Fitting a nanobody to a sorting domain from Aquipluma nitroreducens

This site poses a mixed chemical problem. Exposed hydrocarbon side chains lie across strands and loops, bordered by lysines and polar backbone groups. A binder has to cover the greasy parts without leaving the polar ones short of partners. The target is the secretion system C-terminal sorting domain-containing protein of Aquipluma nitroreducens, possibly just one domain of it.

Target: MSQKDGALVSGIITENQTFFIKKIFPNPVKDIVTVDVNTVSSGNIQVSLYNILGTEVKKFEPIYLSQGEQQFQLDLSILKQGIYILKVNMSGQVFSQVVKKS

Starting nanobody: EVQLVESGGGLVQPGGSLRLSCTTSTSILIFAIMGWYRQAPGKQRELVASILRDGSTYYADSMKGRFTISRDNARNTVFLEMNNLTTEDTAVYYCNALRIGRAGELENYWGQGTQVTVSS

Folding the sequences together gives this model.
């Protein structure tokens, strides 16, 4: 796994990862954000949004992903403009990234 | 241990200006978001302004145009420049920093606060 300023990468480096987030876009997002992910095996993924104080403000329905490279979309249209933290959990592994809602 | 220390508060007359500083014990670049909050007596703590790691800024609607958040990465300091102050800006101002940990956990850090009093 490699890391690079401003480009991109999963926020977590581990030998036992169950998934890797490749990118989350657009950011800023108006309505729909797309998540590029690579999963080690198939399974359900849990996604939530938190405000900047760490309070969960939206929890999405579980998303089933097949093994390999997948994309899924999240509808943020009902959220107020602001800064949120997107949290993705699969099999106990967690990834988080700042998302700007415009 | 991460420590945030605010300074620059004090007593100022209406229409005046103050510049608040928040110095961290670590590089500020370890934080995804830093920001300023305030709490007036008897009120809930509210966001004033935030600055993200990439330098972009965000302001609560009521603060727009009068307050400016900025930072000095070399000094590990975030600033809040407050202009045209009114008595309604009287509050304790808190620095906040959010770190996203290696396992994805959300870690919030708070300073002790600095008092700003706007009074004639």
């Amino acid at each position: 796994m490699s890391q690079k300023d401003g480009a991109l990468v999963s926020g977590i480096i581990t030998e036992n990862q169950t998934f890797f987030i490749k990118k989350i876009f657009p950011n800023p997002v108006k309505d729909i954000v797309t998540v590029d992910v690579n999963t080690v095996s198939s399974g359900n993924i849990q996604v939530s949004l938190y405000n900047i104080l760490g309070t969960e403000v939206k929890k999405f329905e579980p998303i089933y992903l097949s093994q390999g490279e997948q994309q899924f979309q999240l509808d943020l249209s009902i959220l107020k403009q602001g800064i949120y933290i997107l949290k993705v959990n699969m099999s106990g592994q967690v990834f988080s990234q700042v998302v700007k809602k415009s | 241990e991460v420590q945030l220390v605010e300074s620059g508060g004090g007593l100022v007359q209406p229409g005046g200006s103050l510049r608040l500083s928040c110095t961290t014990s670590t590089s500020i670049l370890i934080f995804a978001i830093m920001g300023w909050y305030r709490q007036a007596p008897g009120k809930q703590r509210e966001l004033v302004a935030s600055i993200l790691r990439d330098g972009s800024t965000y302001y609560a609607d009521s603060m727009k145009g009068r307050f400016t958040i900025s930072r000095d990465n070399a000094r590990n300091t975030v600033f809040l420049e407050m202009n045209n102050l009114t008595t309604e800006d009287t509050a304790v101002y808190y620095c906040n920093a959010l770190r996203i940990g290696r396992a994805g956990e959300l870690e919030n850090y708070w300073g002790q606060g600095t008092q700003v009093t706007v009074s004639s």

The structures and binding effects described here are computed predictions, not measurements. Numbering runs sequentially along each chain, without an antibody scheme. Every mutation is in the nanobody, and target residues are marked as such. Each trial starts from the best design so far and is compared with it.

Problem: What do Tyr58Asp in CDR2 and Ala103Gly in CDR3 do to the starting design?

Solution: The pair is predicted to bind more tightly and is carried forward. Tyr58 packed against target Ile83, whereas Asp58 only grazes target Gly82 and Ile83. Position 103 stays marginal, beside target Val94. Nanobody Ile33 gains packing on target Ile83, which may help, but neither mutation can be credited alone.

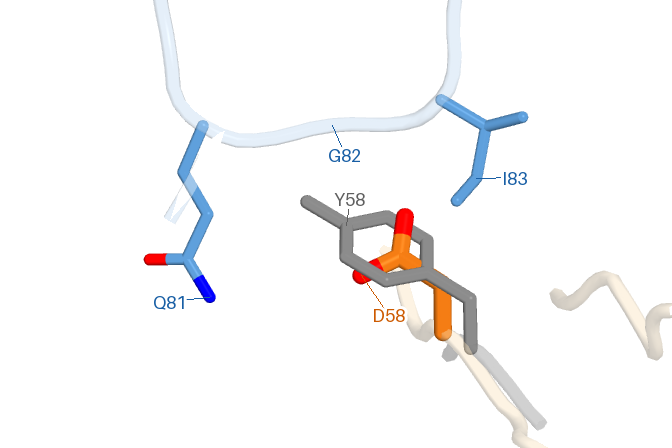
Tyr58Asp by target Gln81, Gly82 and Ile83, with the old side chain gray, the new one orange and target residues blue. Throughout, dashed lines are the polar contacts of just the one model drawn; the text counts only contacts that most of the models share.

Problem: How do Ser50Arg and Leu52Met, both in CDR2, fare?

Solution: This design is predicted to bind much more weakly, with no reliable placement on the target. Ser50 lay lightly against target Ile52 and Ile83, and Leu52 packed on the latter. A long, charged arginine may suit that hydrocarbon surface poorly.

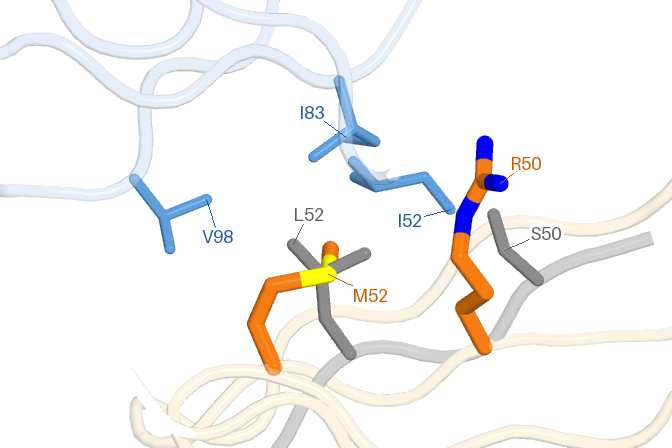
Ser50Arg and Leu52Met with target Ile52, Ile83 and Val98.

Problem: What follows from Leu98Met and Asn108Asp in CDR3?

Solution: Binding is predicted to be far weaker, and the complex becomes uncertain. Leu98 covered target Ile85, while Asn108 packed on target Leu53 and hydrogen-bonded to its backbone. Aspartate lacks asparagine's donor group and adds charge, a possible cause, though methionine may contribute.

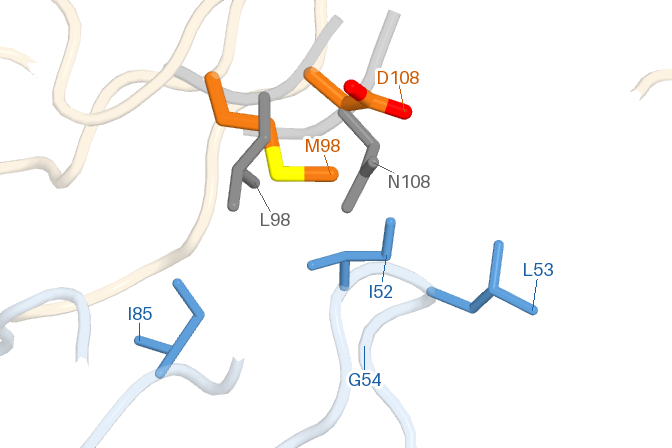
Leu98Met and Asn108Asp with target Ile52, Leu53 and Ile85.

Problem: What happens with Gly104Leu and Leu106Met in CDR3?

Solution: The nanobody is predicted to bind much more weakly and finds no dependable position. Gly104 made a backbone hydrogen bond to target Ser96, and Leu106 rested on target Tyr50, Ile85 and Lys87. Either change could disturb this stretch of loop.

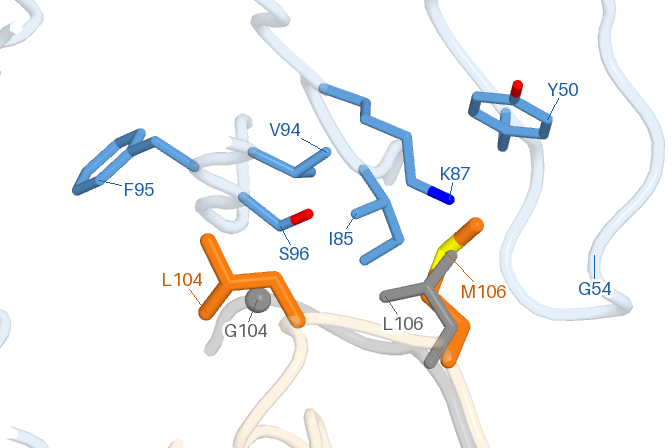
Gly104Leu and Leu106Met with target Tyr50, Ile85, Lys87 and Ser96.

Problem: What about Ser50Thr in CDR2 with Asn108His in CDR3?

Solution: Predicted binding is about the same, so neither is kept. Thr50 makes the same light contacts as serine. His108 still packs on target Leu53 and hydrogen-bonds to the backbone, now at target Ile52. Nanobody Leu47 gains packing on target Ile52, while nanobody Ile33 loses target Ile83.

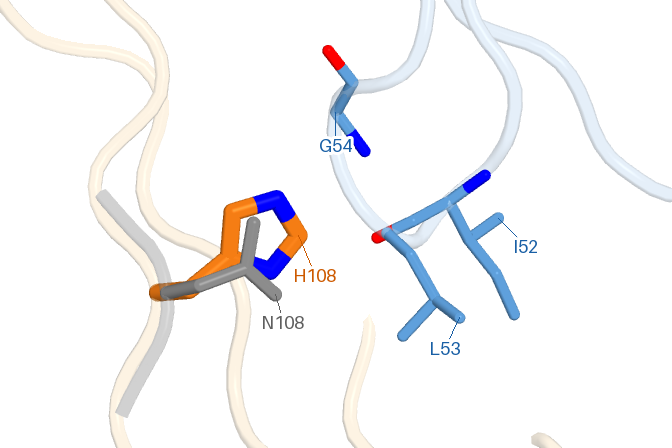
Asn108His with target Ile52, Leu53 and Gly54.

Problem: What does Gly104Ser do alone?

Solution: It is predicted to bind more weakly. With no trustworthy arrangement, the fate of the backbone bond to target Ser96 is unknown. Even a small side chain seems costly, perhaps because the loop needs glycine's backbone freedom.

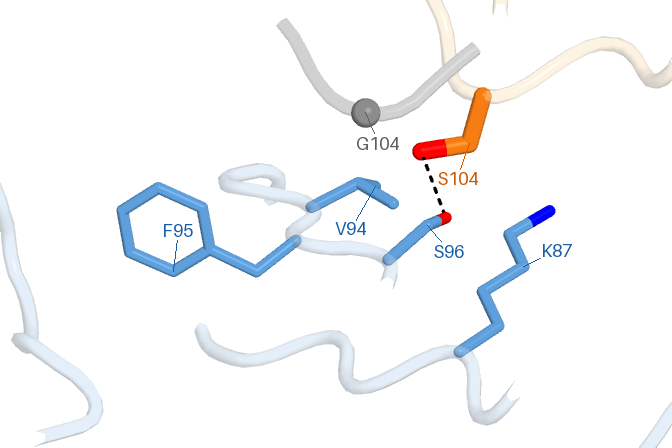
Gly104Ser with target Val94, Phe95 and Ser96.

Problem: How does Ile33Val in CDR1 affect binding?

Solution: The valine design is predicted to bind more tightly and becomes the best design so far. Ile33 packed on target Ile52, Ile83 and Val98, and Val33 retains only Ile52. Nanobody Leu98 now reaches target Ile52 too, so the shorter side chain may let its neighbours settle better.

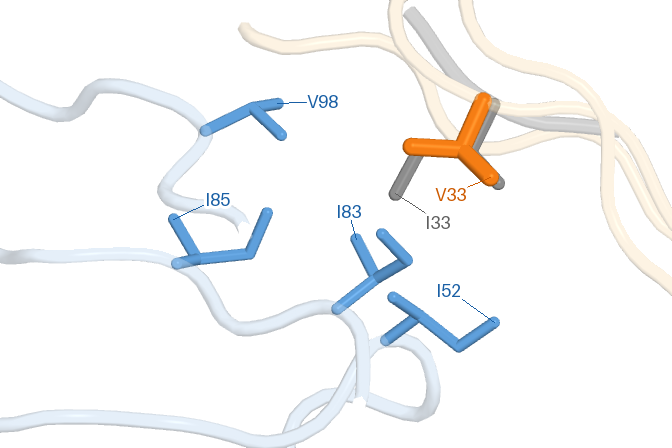
Ile33Val with target Ile52, Ile83 and Val98.

Problem: What comes of Ser56Asp in CDR2 with Asn108Asp?

Solution: Much weaker binding is predicted, without a credible bound structure. Ser56 only brushed target Lys100. Asn108, by now bonded to the backbone of target Ile52, again loses its donor group. Any attraction between Asp56 and the lysine appears insufficient.

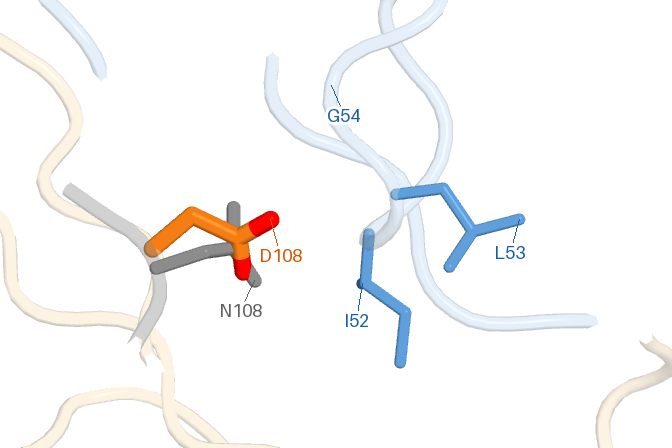
Asn108Asp with target Ile52, Leu53 and Gly54.

Problem: And Thr57Gly in CDR2 with Asn108Asp?

Solution: This pair is also predicted to bind far more weakly. Thr57's backbone hydrogen bond to target Lys100 fades to a light touch, Asp108 makes no lasting contact, and nanobody Val33 leaves target Ile52. Asp108 recurs in these losses, which implicates it, although it is never tested alone.

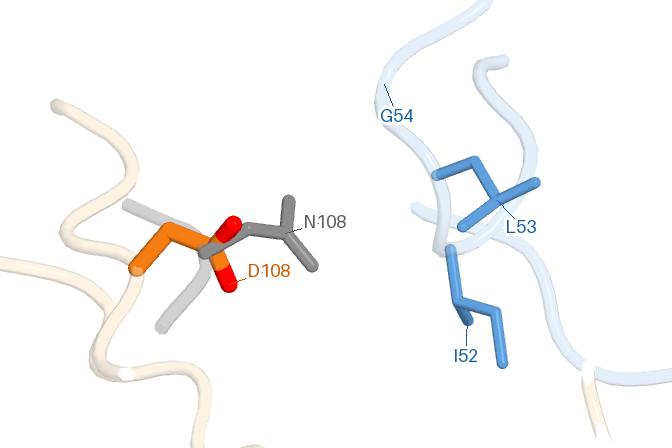
Asn108Asp with target Ile52, Leu53 and Gly54.

Problem: How do Gly103Pro and Asn108Ser in CDR3 perform?

Solution: They are predicted to weaken binding greatly, leaving the docking in doubt. Gly103 hardly met target Val94, but proline would restrict the loop. Serine may be too short for Asn108's bond to the target Ile52 backbone. The effects cannot be separated.

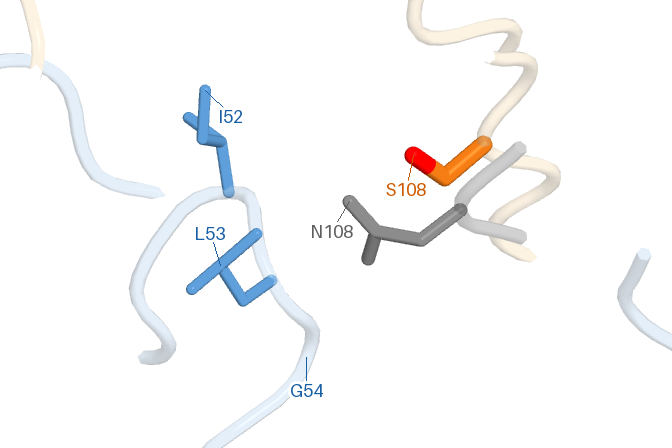
Asn108Ser with target Ile52, Leu53 and Gly54.

Problem: What does Gly101Thr in CDR3 change?

Solution: The mutant is predicted to bind more tightly and is retained. Neither residue holds a steady contact with the target, but nanobody Glu105 gains a salt bridge to target Lys87. Threonine may act indirectly by shaping the loop.

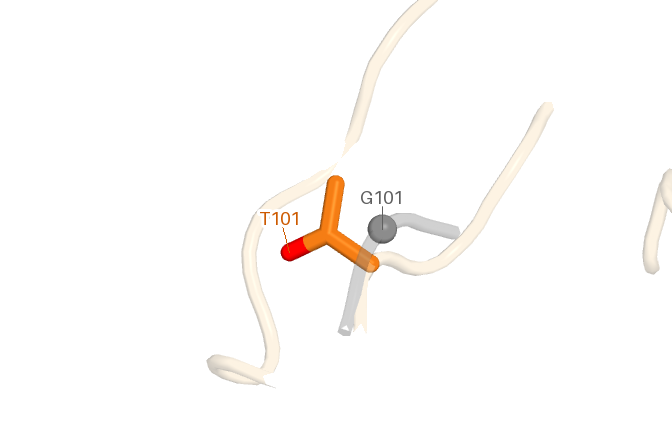
Gly101Thr, with no target residue near enough to draw.

Problem: What is the effect of Asn96Val and Arg102Pro in CDR3?

Solution: Tighter binding is predicted, and both stay. Asn96 skimmed target Ile52 and Leu53, whereas Val96 packs on the leucine, matching hydrocarbon to hydrocarbon. Position 102 still has no stable contact, though proline might stiffen the loop. Nanobody Leu47 gains target Ile52, nanobody Tyr59 forms a backbone hydrogen bond to target Gln81, and nanobody Ile100 trades target Ile85 for Gln97. Either mutation could drive the gain.

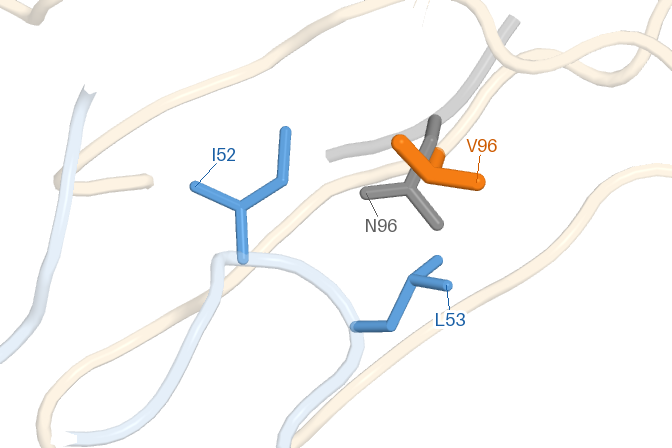
Asn96Val with target Ile52 and Leu53.

Problem: What do Ala32Pro in CDR1 and Gly104Leu give?

Solution: The result is predicted to bind much more weakly, in no well-defined orientation. Ala32 was just touching target Val98, while Gly104 held the backbone bond to target Ser96. This fits a preference for glycine, although proline could also distort CDR1.

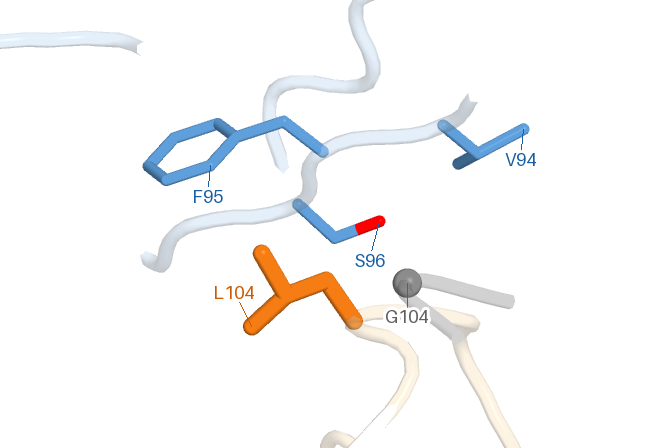
Gly104Leu with target Val94, Phe95 and Ser96.

Problem: How does Gly104Glu fare?

Solution: It is predicted to bind far more weakly. Glu104 keeps the backbone bond to target Ser96, adds a hydrogen bond to that residue's backbone and packs on target Val94 and Phe95. However, nanobody Ile100 loses target Gln97, and nanobody Glu105 loses target Val94. The added contacts may come at the expense of the loop's overall fit.

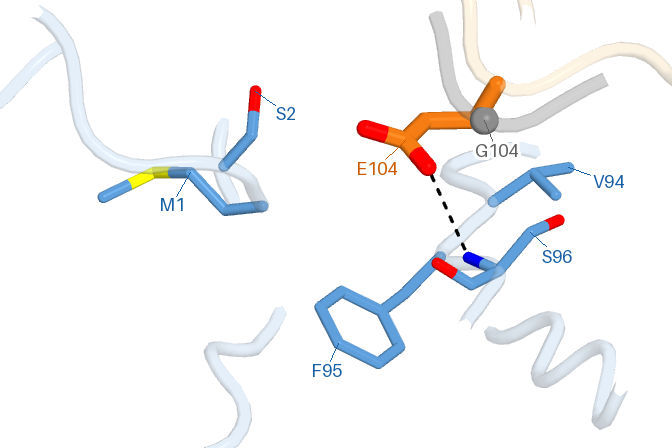
Gly104Glu with target Val94, Phe95 and Ser96.

Problem: What does Ser50Arg do by itself?

Solution: Predicted binding becomes much weaker. Arg50 packs on target Ile52 and Ile83, which serine only grazed, but nanobody Leu47 loses target Ile52 and nanobody Tyr59 loses its bond to target Gln81. Bulk here probably displaces useful neighbours.

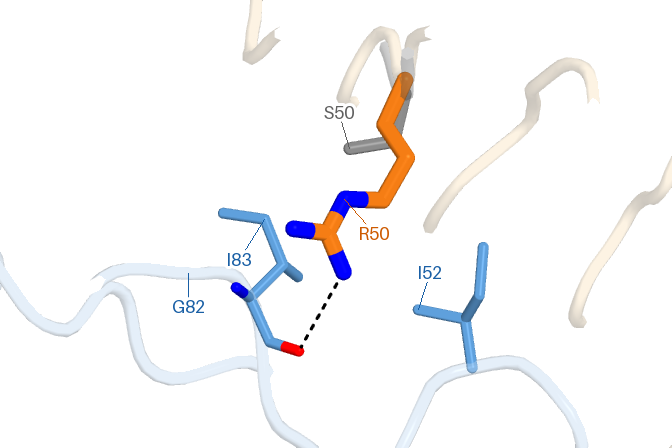
Ser50Arg with target Ile52, Gly82 and Ile83.

Problem: What results from Ser50Tyr with Glu105Gln in CDR3?

Solution: This variant is predicted to bind more weakly. Tyr50 in the nanobody packs on target Ile83, but the same Leu47 and Tyr59 contacts disappear, as does nanobody Asp58's packing on target Ile83. Gln105 reduces the salt bridge with target Lys87 to a hydrogen bond and leaves target Val94. Crowding and lost charge may both matter.

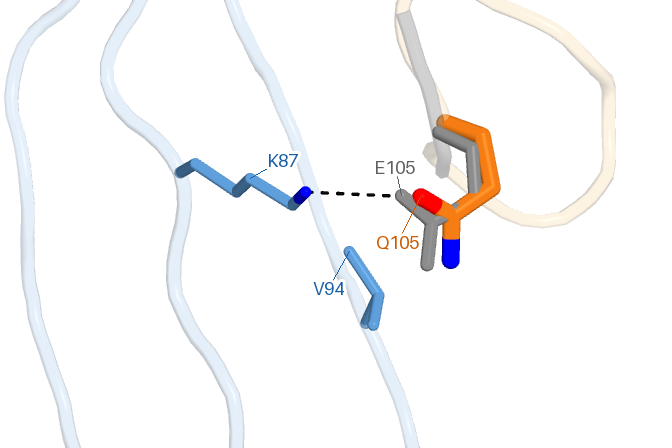
Glu105Gln with target Lys87 and Val94.

Problem: How do Leu98Val and Leu106Ile in CDR3 compare?

Solution: Together they are predicted to bind more tightly and are kept. Val98 preserves packing on target Ile52 and Ile85. Ile106 keeps target Tyr50 and Ile85 and adds target Lys87 and Ser96. Nanobody framework residues Arg45 and Leu47 gain target Leu53. These beta-branched side chains may allow a closer fit, though their shares are unknown.

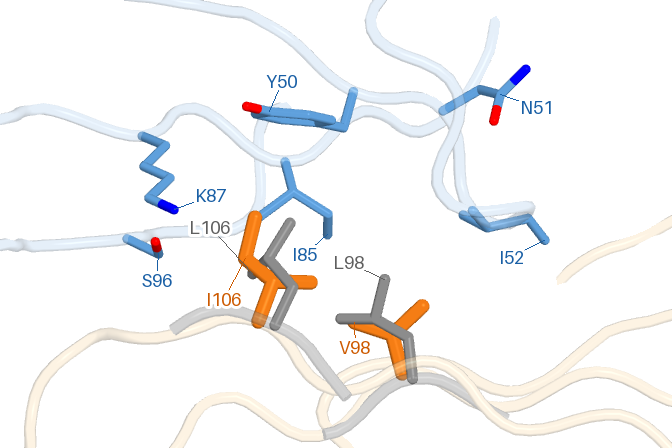
Leu98Val and Leu106Ile with target Tyr50, Ile52, Ile85, Lys87 and Ser96.

The best design overall carries Ile33Val, Tyr58Asp, Asn96Val, Leu98Val, Gly101Thr, Arg102Pro, Ala103Gly and Leu106Ile. It is predicted to bind much more tightly than the start, with a confidently modelled interface.

Final nanobody: EVQLVESGGGLVQPGGSLRLSCTTSTSILIFAVMGWYRQAPGKQRELVASILRDGSTDYADSMKGRFTISRDNARNTVFLEMNNLTTEDTAVYYCVAVRITPGGEIENYWGQGTQVTVSS

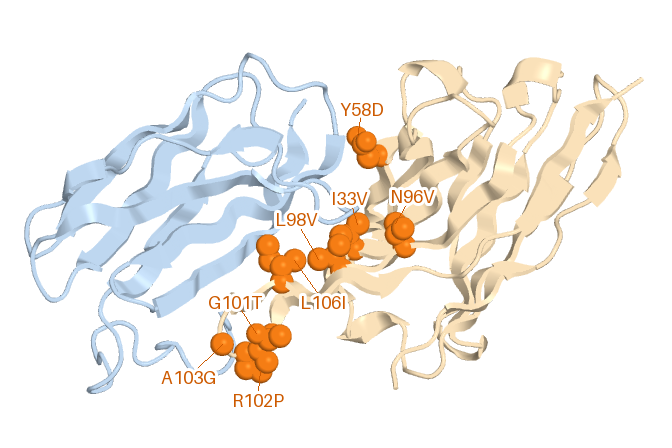
The final complex, with the target pale blue, the nanobody pale orange and changed side chains as orange spheres.

For this target, the predictions favor compact hydrophobic side chains over the greasy patch. Nanobody Val33, Val96 and Val98, with framework Tyr37, Arg45 and Leu47, enclose target Ile52 and Leu53. Nanobody Leu52 covers target Ile83 and Val98, while nanobody Ile106 spans target Tyr50 and Ile85.

Around the patch, they favor an acid at nanobody position 105 for target Lys87 and a donor such as asparagine or histidine at 108 for the target Ile52 backbone. Nanobody Thr57, Tyr59 and Gly104 supply backbone bonds to target Lys100, Gln81 and Ser96, respectively, and nanobody Asp58 also bonds to target Gln81. The predictions argue against bulk at nanobody position 50, replacing glycine at 104 and, less certainly, aspartate at 108. Extra contacts at one position appear to be a poor trade when they dislodge those nearby.